# Side-chain changes in a minibinder against hemerythrin

The target is a hemerythrin from Pseudomonadota, possibly a single domain of the protein: MTEQVSADERVIDVRQIDPRQRHIVILQLFEHLPASGALQLIADHDPKPLRFQIESKYGGNCLWAYLEEGPDVWRVRLRNVPTREKSNG

The starting design is an 89-residue minibinder: NEEEELAAYGVSKKQLKKRRKAAKKAIKKMIKKATKKERKKLKKLLKMIKKDPKIVLIVYQVIKVKPGRLSIRKQIKLLLKIISLVMNQ

The two are predicted to dock like this:
Amino acid sequence: MTEQVSADERVIDVRQIDPRQRHIVILQLFEHLPASGALQLIADHDPKPLRFQIESKYGGNCLWAYLEEGPDVWRVRLRNVPTREKSNG
Amino acid sequence: NEEEELAAYGVSKKQLKKRRKAAKKAIKKMIKKATKKERKKLKKLLKMIKKDPKIVLIVYQVIKVKPGRLSIRKQIKLLLKIISLVMNQ
Repeated sequence: MTEQVSADERVIDVRQIDPRQRHIVILQLFEHLPASGALQLIADHDPKPLRFQIESKYGGNCLWAYLEEGPDVWRVRLRNVPTREKSNG
Repeated sequence: NEEEELAAYGVSKKQLKKRRKAAKKAIKKMIKKATKKERKKLKKLLKMIKKDPKIVLIVYQVIKVKPGRLSIRKQIKLLLKIISLVMNQ
């Protein structure tokens, strides 16, 4: 069994951000991730509206993974997954 | 009421004071490397964090999460972009 936690991954605690401003902050931080970079969110509820917005905007270029699923604490990893370049013409 | 707003976000008055100090320190470092136009905006941000705990919490999360290899210039642009978007919604 492999521990899937990077000590240098960025963690944002969105519980401390006004709900109306959370999506703005999260999306801007995600857009500044390097290729294959990730950030984690800590929330007090399942952030489904954010997930929907991210999947609509980024599709497969953002990998959404639940790391902790409540009931009191939710943790999600967002990974920037660049479009894969095909080799060999 | 600042104390009531802080309680809603799970942040003590002591934590807010510490985070305001950290945010001020980070912004002052950015001012040293900022262009003339950016410096004017960062000084306005310093005024905002003295009075608005919600802005303090946003700035704190942004500086805490800062992506690893972002130059100071990119950090300034990221912070100012987030604040601009937050203030315009």

The site combines a target strand and its adjoining loops, from R10 to D18, with a helical face bearing Q21, I24, V25, Q28, L29 and H32. The binder's fourth helix runs past target I12, I17 and D18, its fifth lies along the helical face, and binder Y9, V11 and R19 gather around target Q16. Every structure and outcome here is computed, and none comes from measurement.

## V62D

V62D makes predicted binding far weaker than in the starting design, which remains the running best. Binder V62, in the fourth helix, has no persistent target contact, yet with aspartate the binder cannot be placed reliably. The position lies near target V25 and L29, so a likely cause is the cost of burying a charge beside nonpolar side chains.

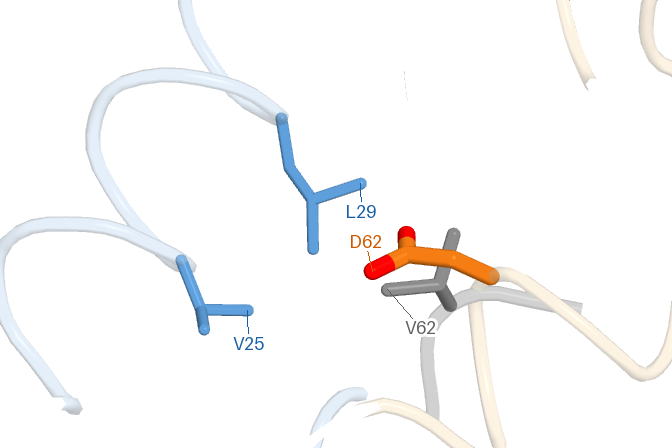
V62D near target V25 and L29, with the variant superposed on the earlier pose, the old side chain gray, the new one orange and target residues blue. Each close-up shows one of several predicted models, with close polar atoms joined by dashes; the text goes by what most predictions agree on, which may be fewer bonds.

## R69L and L78I

Together, R69L and L78I are favored by the calculation and become the running best. In the binder loop between the fourth and fifth helices, R69 has no lasting partner, whereas leucine reaches target D8. In the fifth helix, I78 keeps the leucine's contact with target H32 but gives up Q28. Binder I58 and I82 gain target V25 and L29 respectively, while V65 loses L29. Better nonpolar packing may be responsible, but neither change can be credited alone.

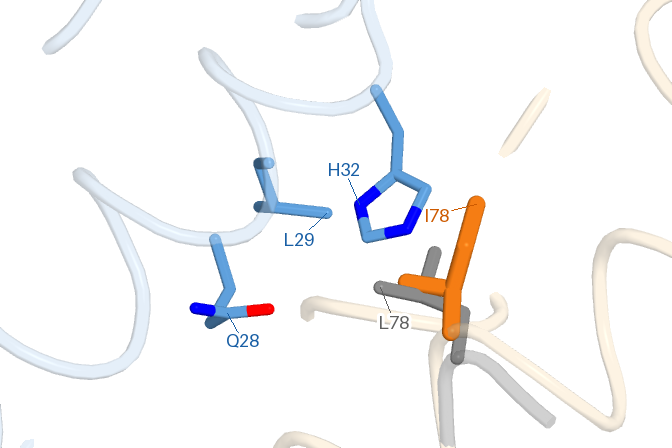
L78I beside target Q28, L29 and H32.

## K66L

With K66L, predicted binding is stronger, and the change is carried forward. At the end of the fourth helix, lysine touches target A7; leucine instead rests against L29. Binder V65 gains target L29 and L39, and a backbone hydrogen bond to target R10 forms at binder P67 as one at V62 disappears. Leucine plausibly suits this greasy patch better than a charged side chain does.

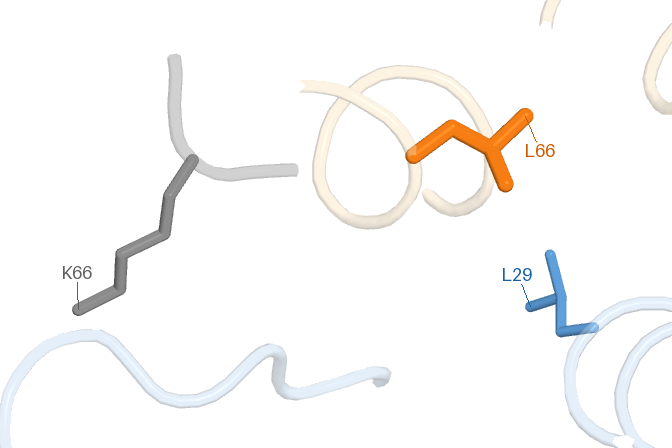
K66L beside target L29, with the old binder superposed on the new pose.

## M87Q

M87Q leaves predicted binding essentially unchanged and is not kept. Neither side chain at this fifth-helix position holds a contact with the target, which probably explains the indifference.

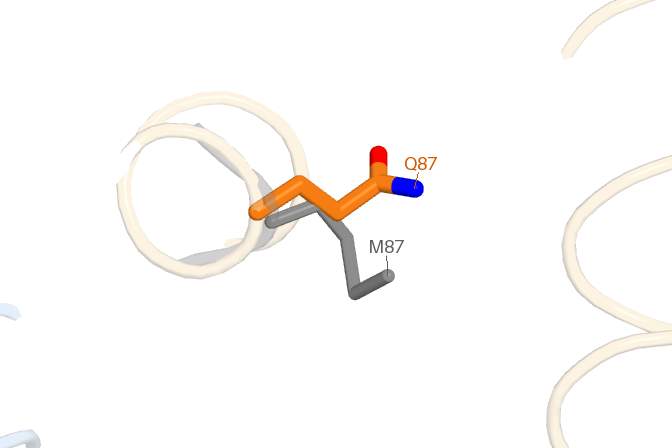
M87Q, with no target residue near enough to draw.

## I58S and L69D

The variant with I58S and L69D is predicted to bind far worse and is dropped. In the fourth helix, serine trades isoleucine's packing against target Q21 for a hydrogen bond to it. Binder L69 now lies against target R10, but aspartate there finds no stable partner, despite its complementary charge. Binder L66 also loses target L29. Both changes remove nonpolar surface, and either could account for the loss.

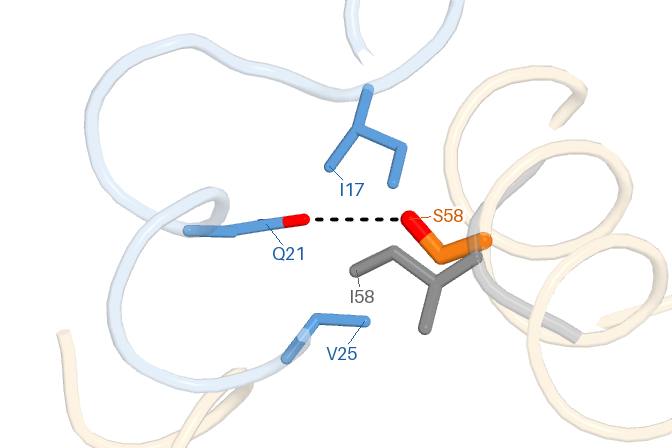
I58S among target I17, Q21 and V25.

## Q61R and L70E

Predicted binding is about level after Q61R and L70E, so the running best stands. In the fourth helix, arginine retains glutamine's contacts with target I12, D13 and I17 and its hydrogen bond to Q16, but loses the bond to the D13 backbone. Its long stem may substitute adequately for glutamine's. Binder loop position 70 only grazes target H32 with either side chain.

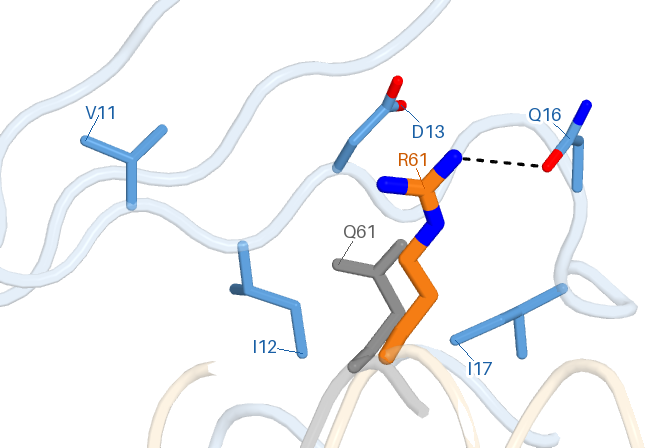
Q61R beside target V11, I12, D13, Q16 and I17.

## Y9F and I78H

The calculation strongly disfavors Y9F with I78H, and both are discarded. In the binder's first helix, phenylalanine loses tyrosine's hydrogen bond to target D18 while touching Q16, I17 and D18. Binder H78 stays against target H32 and adds a hydrogen bond to it. The contacts do not readily explain so large a drop, and the two changes cannot be separated.

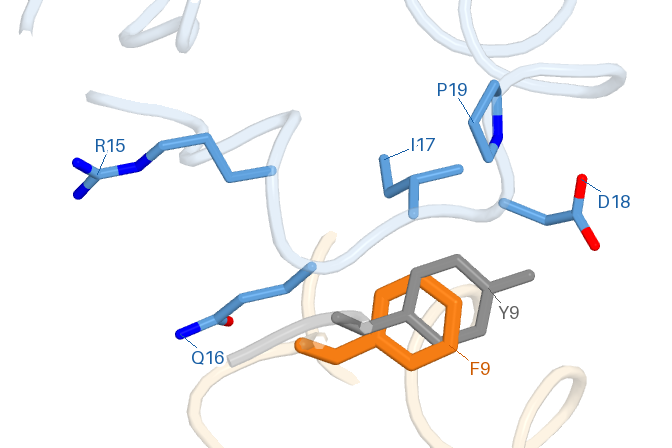
Y9F beside target R15, Q16, I17, D18 and P19.

## V62A and Q89V

V62A with Q89V is predicted to bind worse and is set aside. Binder V62 brushes target V25 and L29, and alanine brushes only L29. At the binder's C terminus, valine touches target I24 just as glutamine does. Binder L69 also loses target R10. Poorer filling at position 62 would fit the result, though Q89V may contribute.

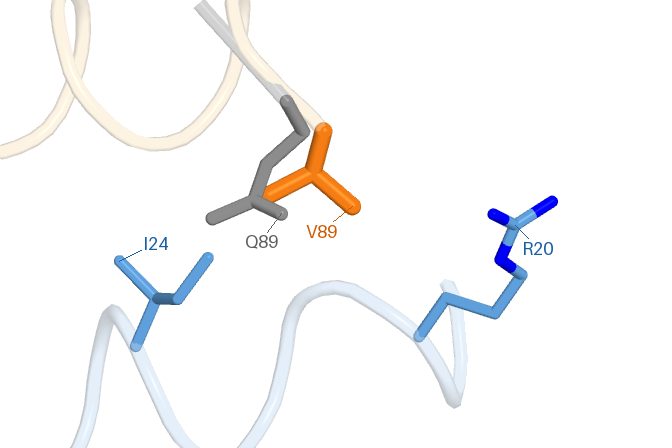
Q89V near target R20 and I24.

## V65D

Predicted binding is much weaker with V65D, which is not retained. Binder V65, in the fourth helix, nestles among target R10, I12, L29 and L39, and its backbone hydrogen-bonds to R10. Aspartate keeps contact with R10 and I12 but loses both leucines and that bond. The pocket appears to need nonpolar bulk, and the nearby arginine does not rescue a carboxylate.

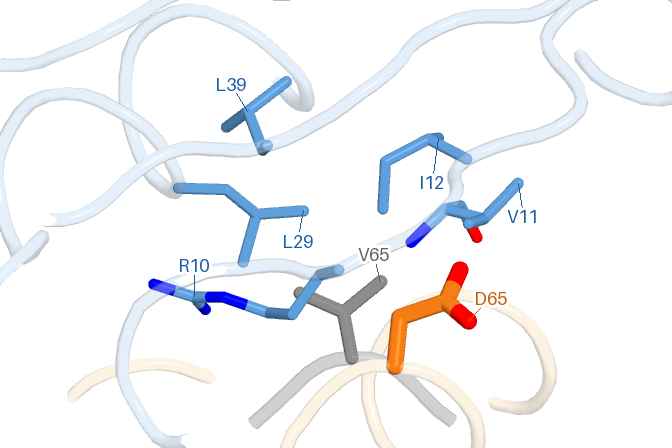
V65D among target R10, V11, I12, L29 and L39.

## R19M and L66I

R19M and L66I make no appreciable difference to predicted binding and are not carried forward. In the binder's second helix, methionine cannot reproduce arginine's hydrogen bond to target Q16. Binder I66 only skims target L29, while L69 picks up target L33. Unless gains and losses cancel, neither that bond nor leucine's exact fit seems essential.

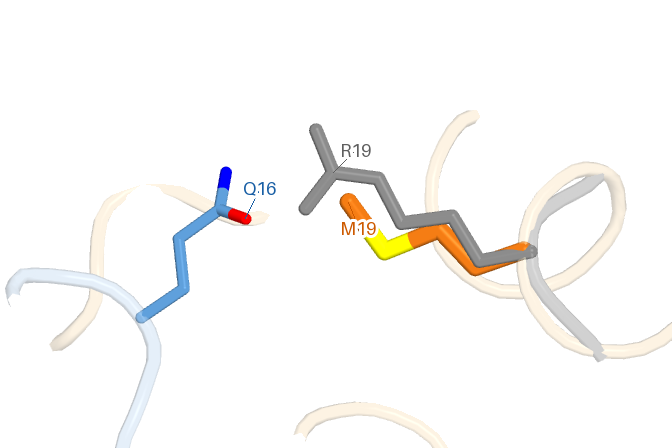
R19M beside target Q16.

## K54R

The calculation is neutral on K54R, so lysine stays. Both side chains form a salt bridge from the fourth helix to target D18. Arginine avoids lysine's close approach to the like-charged target R20, with no evident benefit.

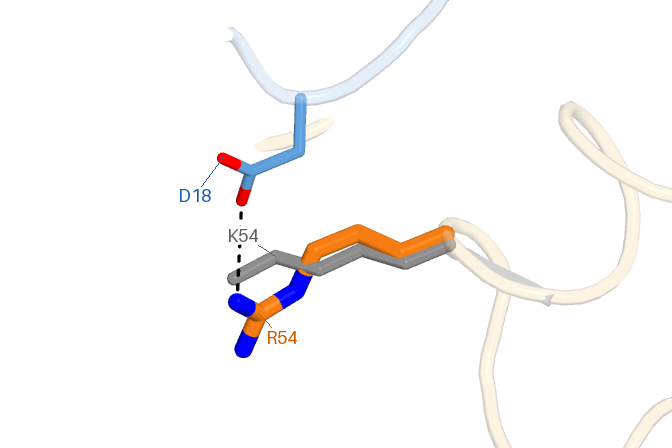
K54R beside target D18.

## Q61E and P67H

Q61E with P67H is predicted to bind better and becomes the running best. Glutamate keeps the contact with target I12 and the hydrogen bond to the D13 backbone, but loses the bond to Q16 and the packing against D13 and I17. In the binder loop, histidine makes a backbone hydrogen bond to target R10, as proline does. These contacts do not explain the gain, and it cannot be assigned to either change.

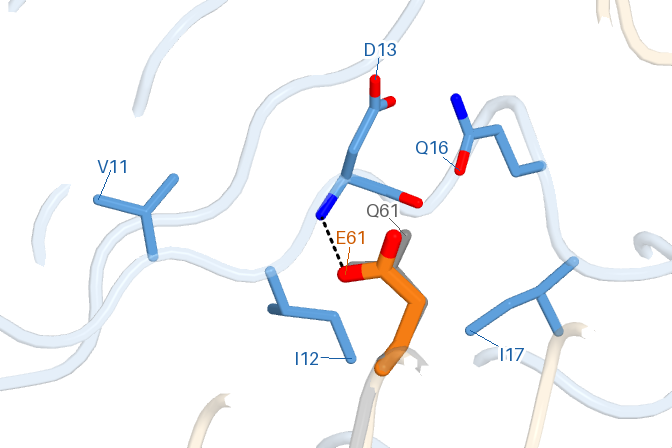
Q61E beside target V11, I12, D13, Q16 and I17.

## K64R and L66P

K64R and L66P together make predicted binding far weaker and are rejected. Binder K64, in the fourth helix, is only marginally in contact, whereas R64 forms hydrogen bonds with target R10 and the V11 backbone. Proline at binder position 66 loses target L29, binder V65 loses L39 and its bond to R10, and the salt bridge from binder K54 to target D18 breaks. Proline lacks an amide hydrogen and may distort the helix end, although its effect is not isolated.

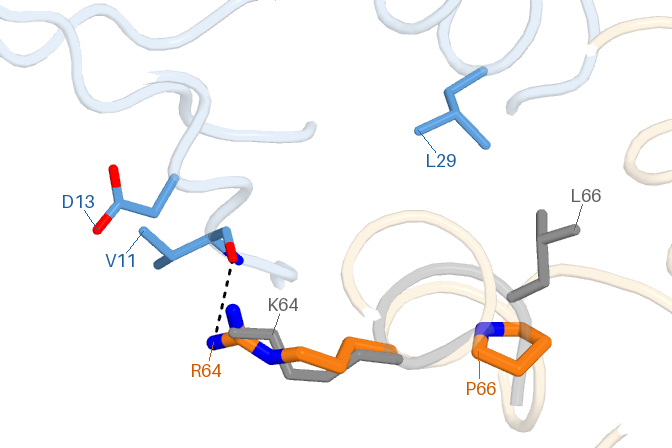
L66P and K64R near target V11, D13 and L29.

## V65A

V65A is disfavored by the calculation, and valine stays. Alanine makes only glancing contact with target R10, V11 and L29, no longer reaching I12 or L39. It presumably leaves the pocket underfilled, a milder fault than placing aspartate's charge there.

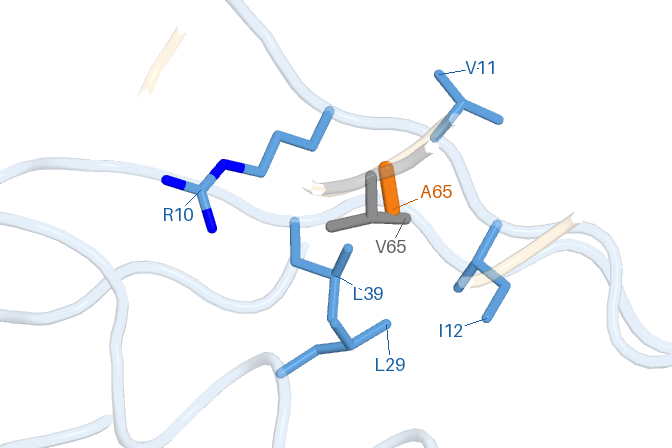
V65A among target R10, V11, I12, L29 and L39.

## L85I

The L85I variant is predicted to bind worse and is dropped. From the fifth helix, leucine spans target I24 and Q28, while isoleucine reaches only I24. Binder I58 also loses target Q21. The isomers are equal in size, so the position of the branch probably matters.

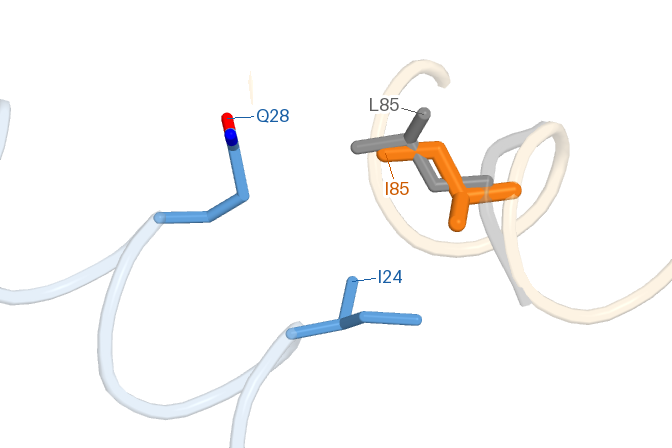
L85I beside target I24 and Q28.

## V65S and I82L

Predicted binding falls sharply with V65S and I82L, and neither is kept. Serine touches target I12 and hydrogen-bonds to the V11 backbone, but abandons R10, L29 and L39. In the fifth helix, L82 keeps target Q28 and exchanges L29 for V25. Binder E61 and H67 lose their hydrogen bonds to the target. The result agrees with the other changes at position 65, though I82L may share responsibility.

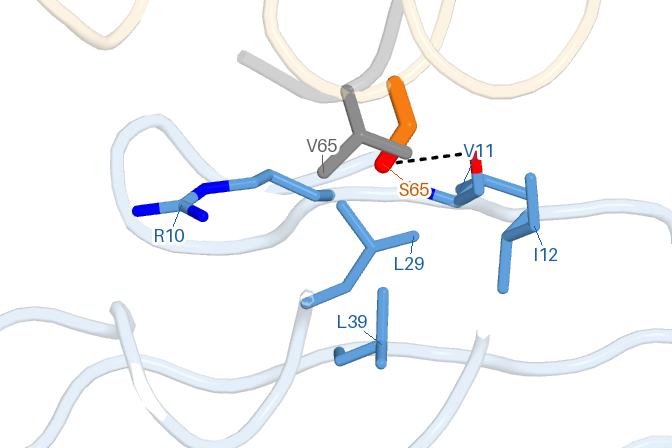
V65S among target R10, V11, I12, L29 and L39.

## Y9G

Y9G is predicted to bind about as well as the running best and is not adopted. Tyrosine lies against target Q16 and D18, whereas glycine merely skirts R15 and Q16. The ring seems dispensable here, which hints that I78H drove the earlier loss with Y9F, though the backgrounds differ.

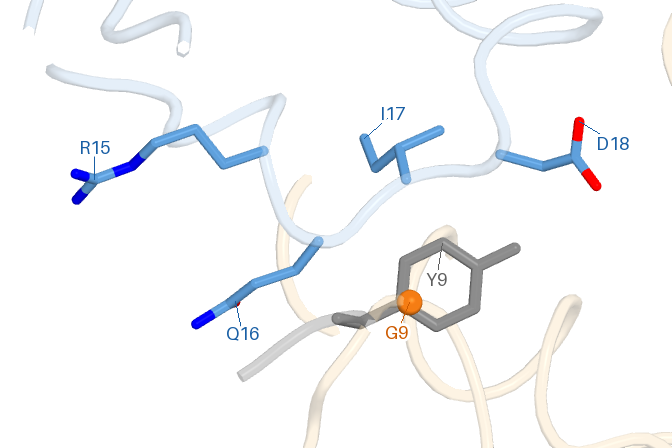
Y9G near target R15, Q16, I17 and D18.

## The final design

The best design overall carries Q61E, K66L, P67H, R69L and L78I. It is predicted to bind far better than the start, and its interface is modelled with confidence.

Its sequence is: NEEEELAAYGVSKKQLKKRRKAAKKAIKKMIKKATKKERKKLKKLLKMIKKDPKIVLIVYEVIKVLHGLLSIRKQIKILLKIISLVMNQ

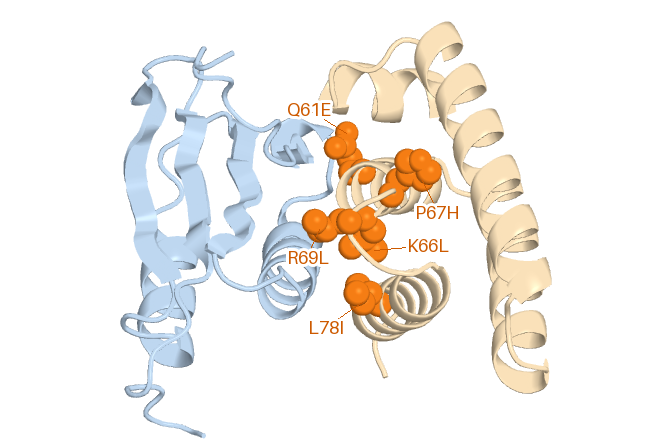
The final complex, with the target pale blue, the binder pale orange and side chains that differ from the start as orange spheres.

## What this target wants from a binder

The predictions favor a nonpolar core against target I12, L29 and L39. Binder V65 is its clearest anchor, with leucine preferred to lysine at position 66 and valine retained at 62. Along the target helix, binder L85 is favored over isoleucine for spanning I24 and Q28. Binder I58, L69, I78 and I82 extend the aliphatic surface, though the evidence for each comes from paired changes.

Around this core, the favored design has hydrogen bonds from binder E61 to the target D13 backbone and from the backbone of binder V65 and H67 to target R10. Either lysine or arginine at binder position 54 can pair with target D18. Binder positions 9, 19, 70 and 87 appear tolerant of change.

The calculations argue against aspartate at binder position 62 or 65, against shrinking V65 and, less directly, against proline at 66. They also discourage trading aliphatic side chains for polar ones to gain a hydrogen bond: the variants that do so at binder positions 58, 65 and 78, each with a second change, are all predicted to bind far worse.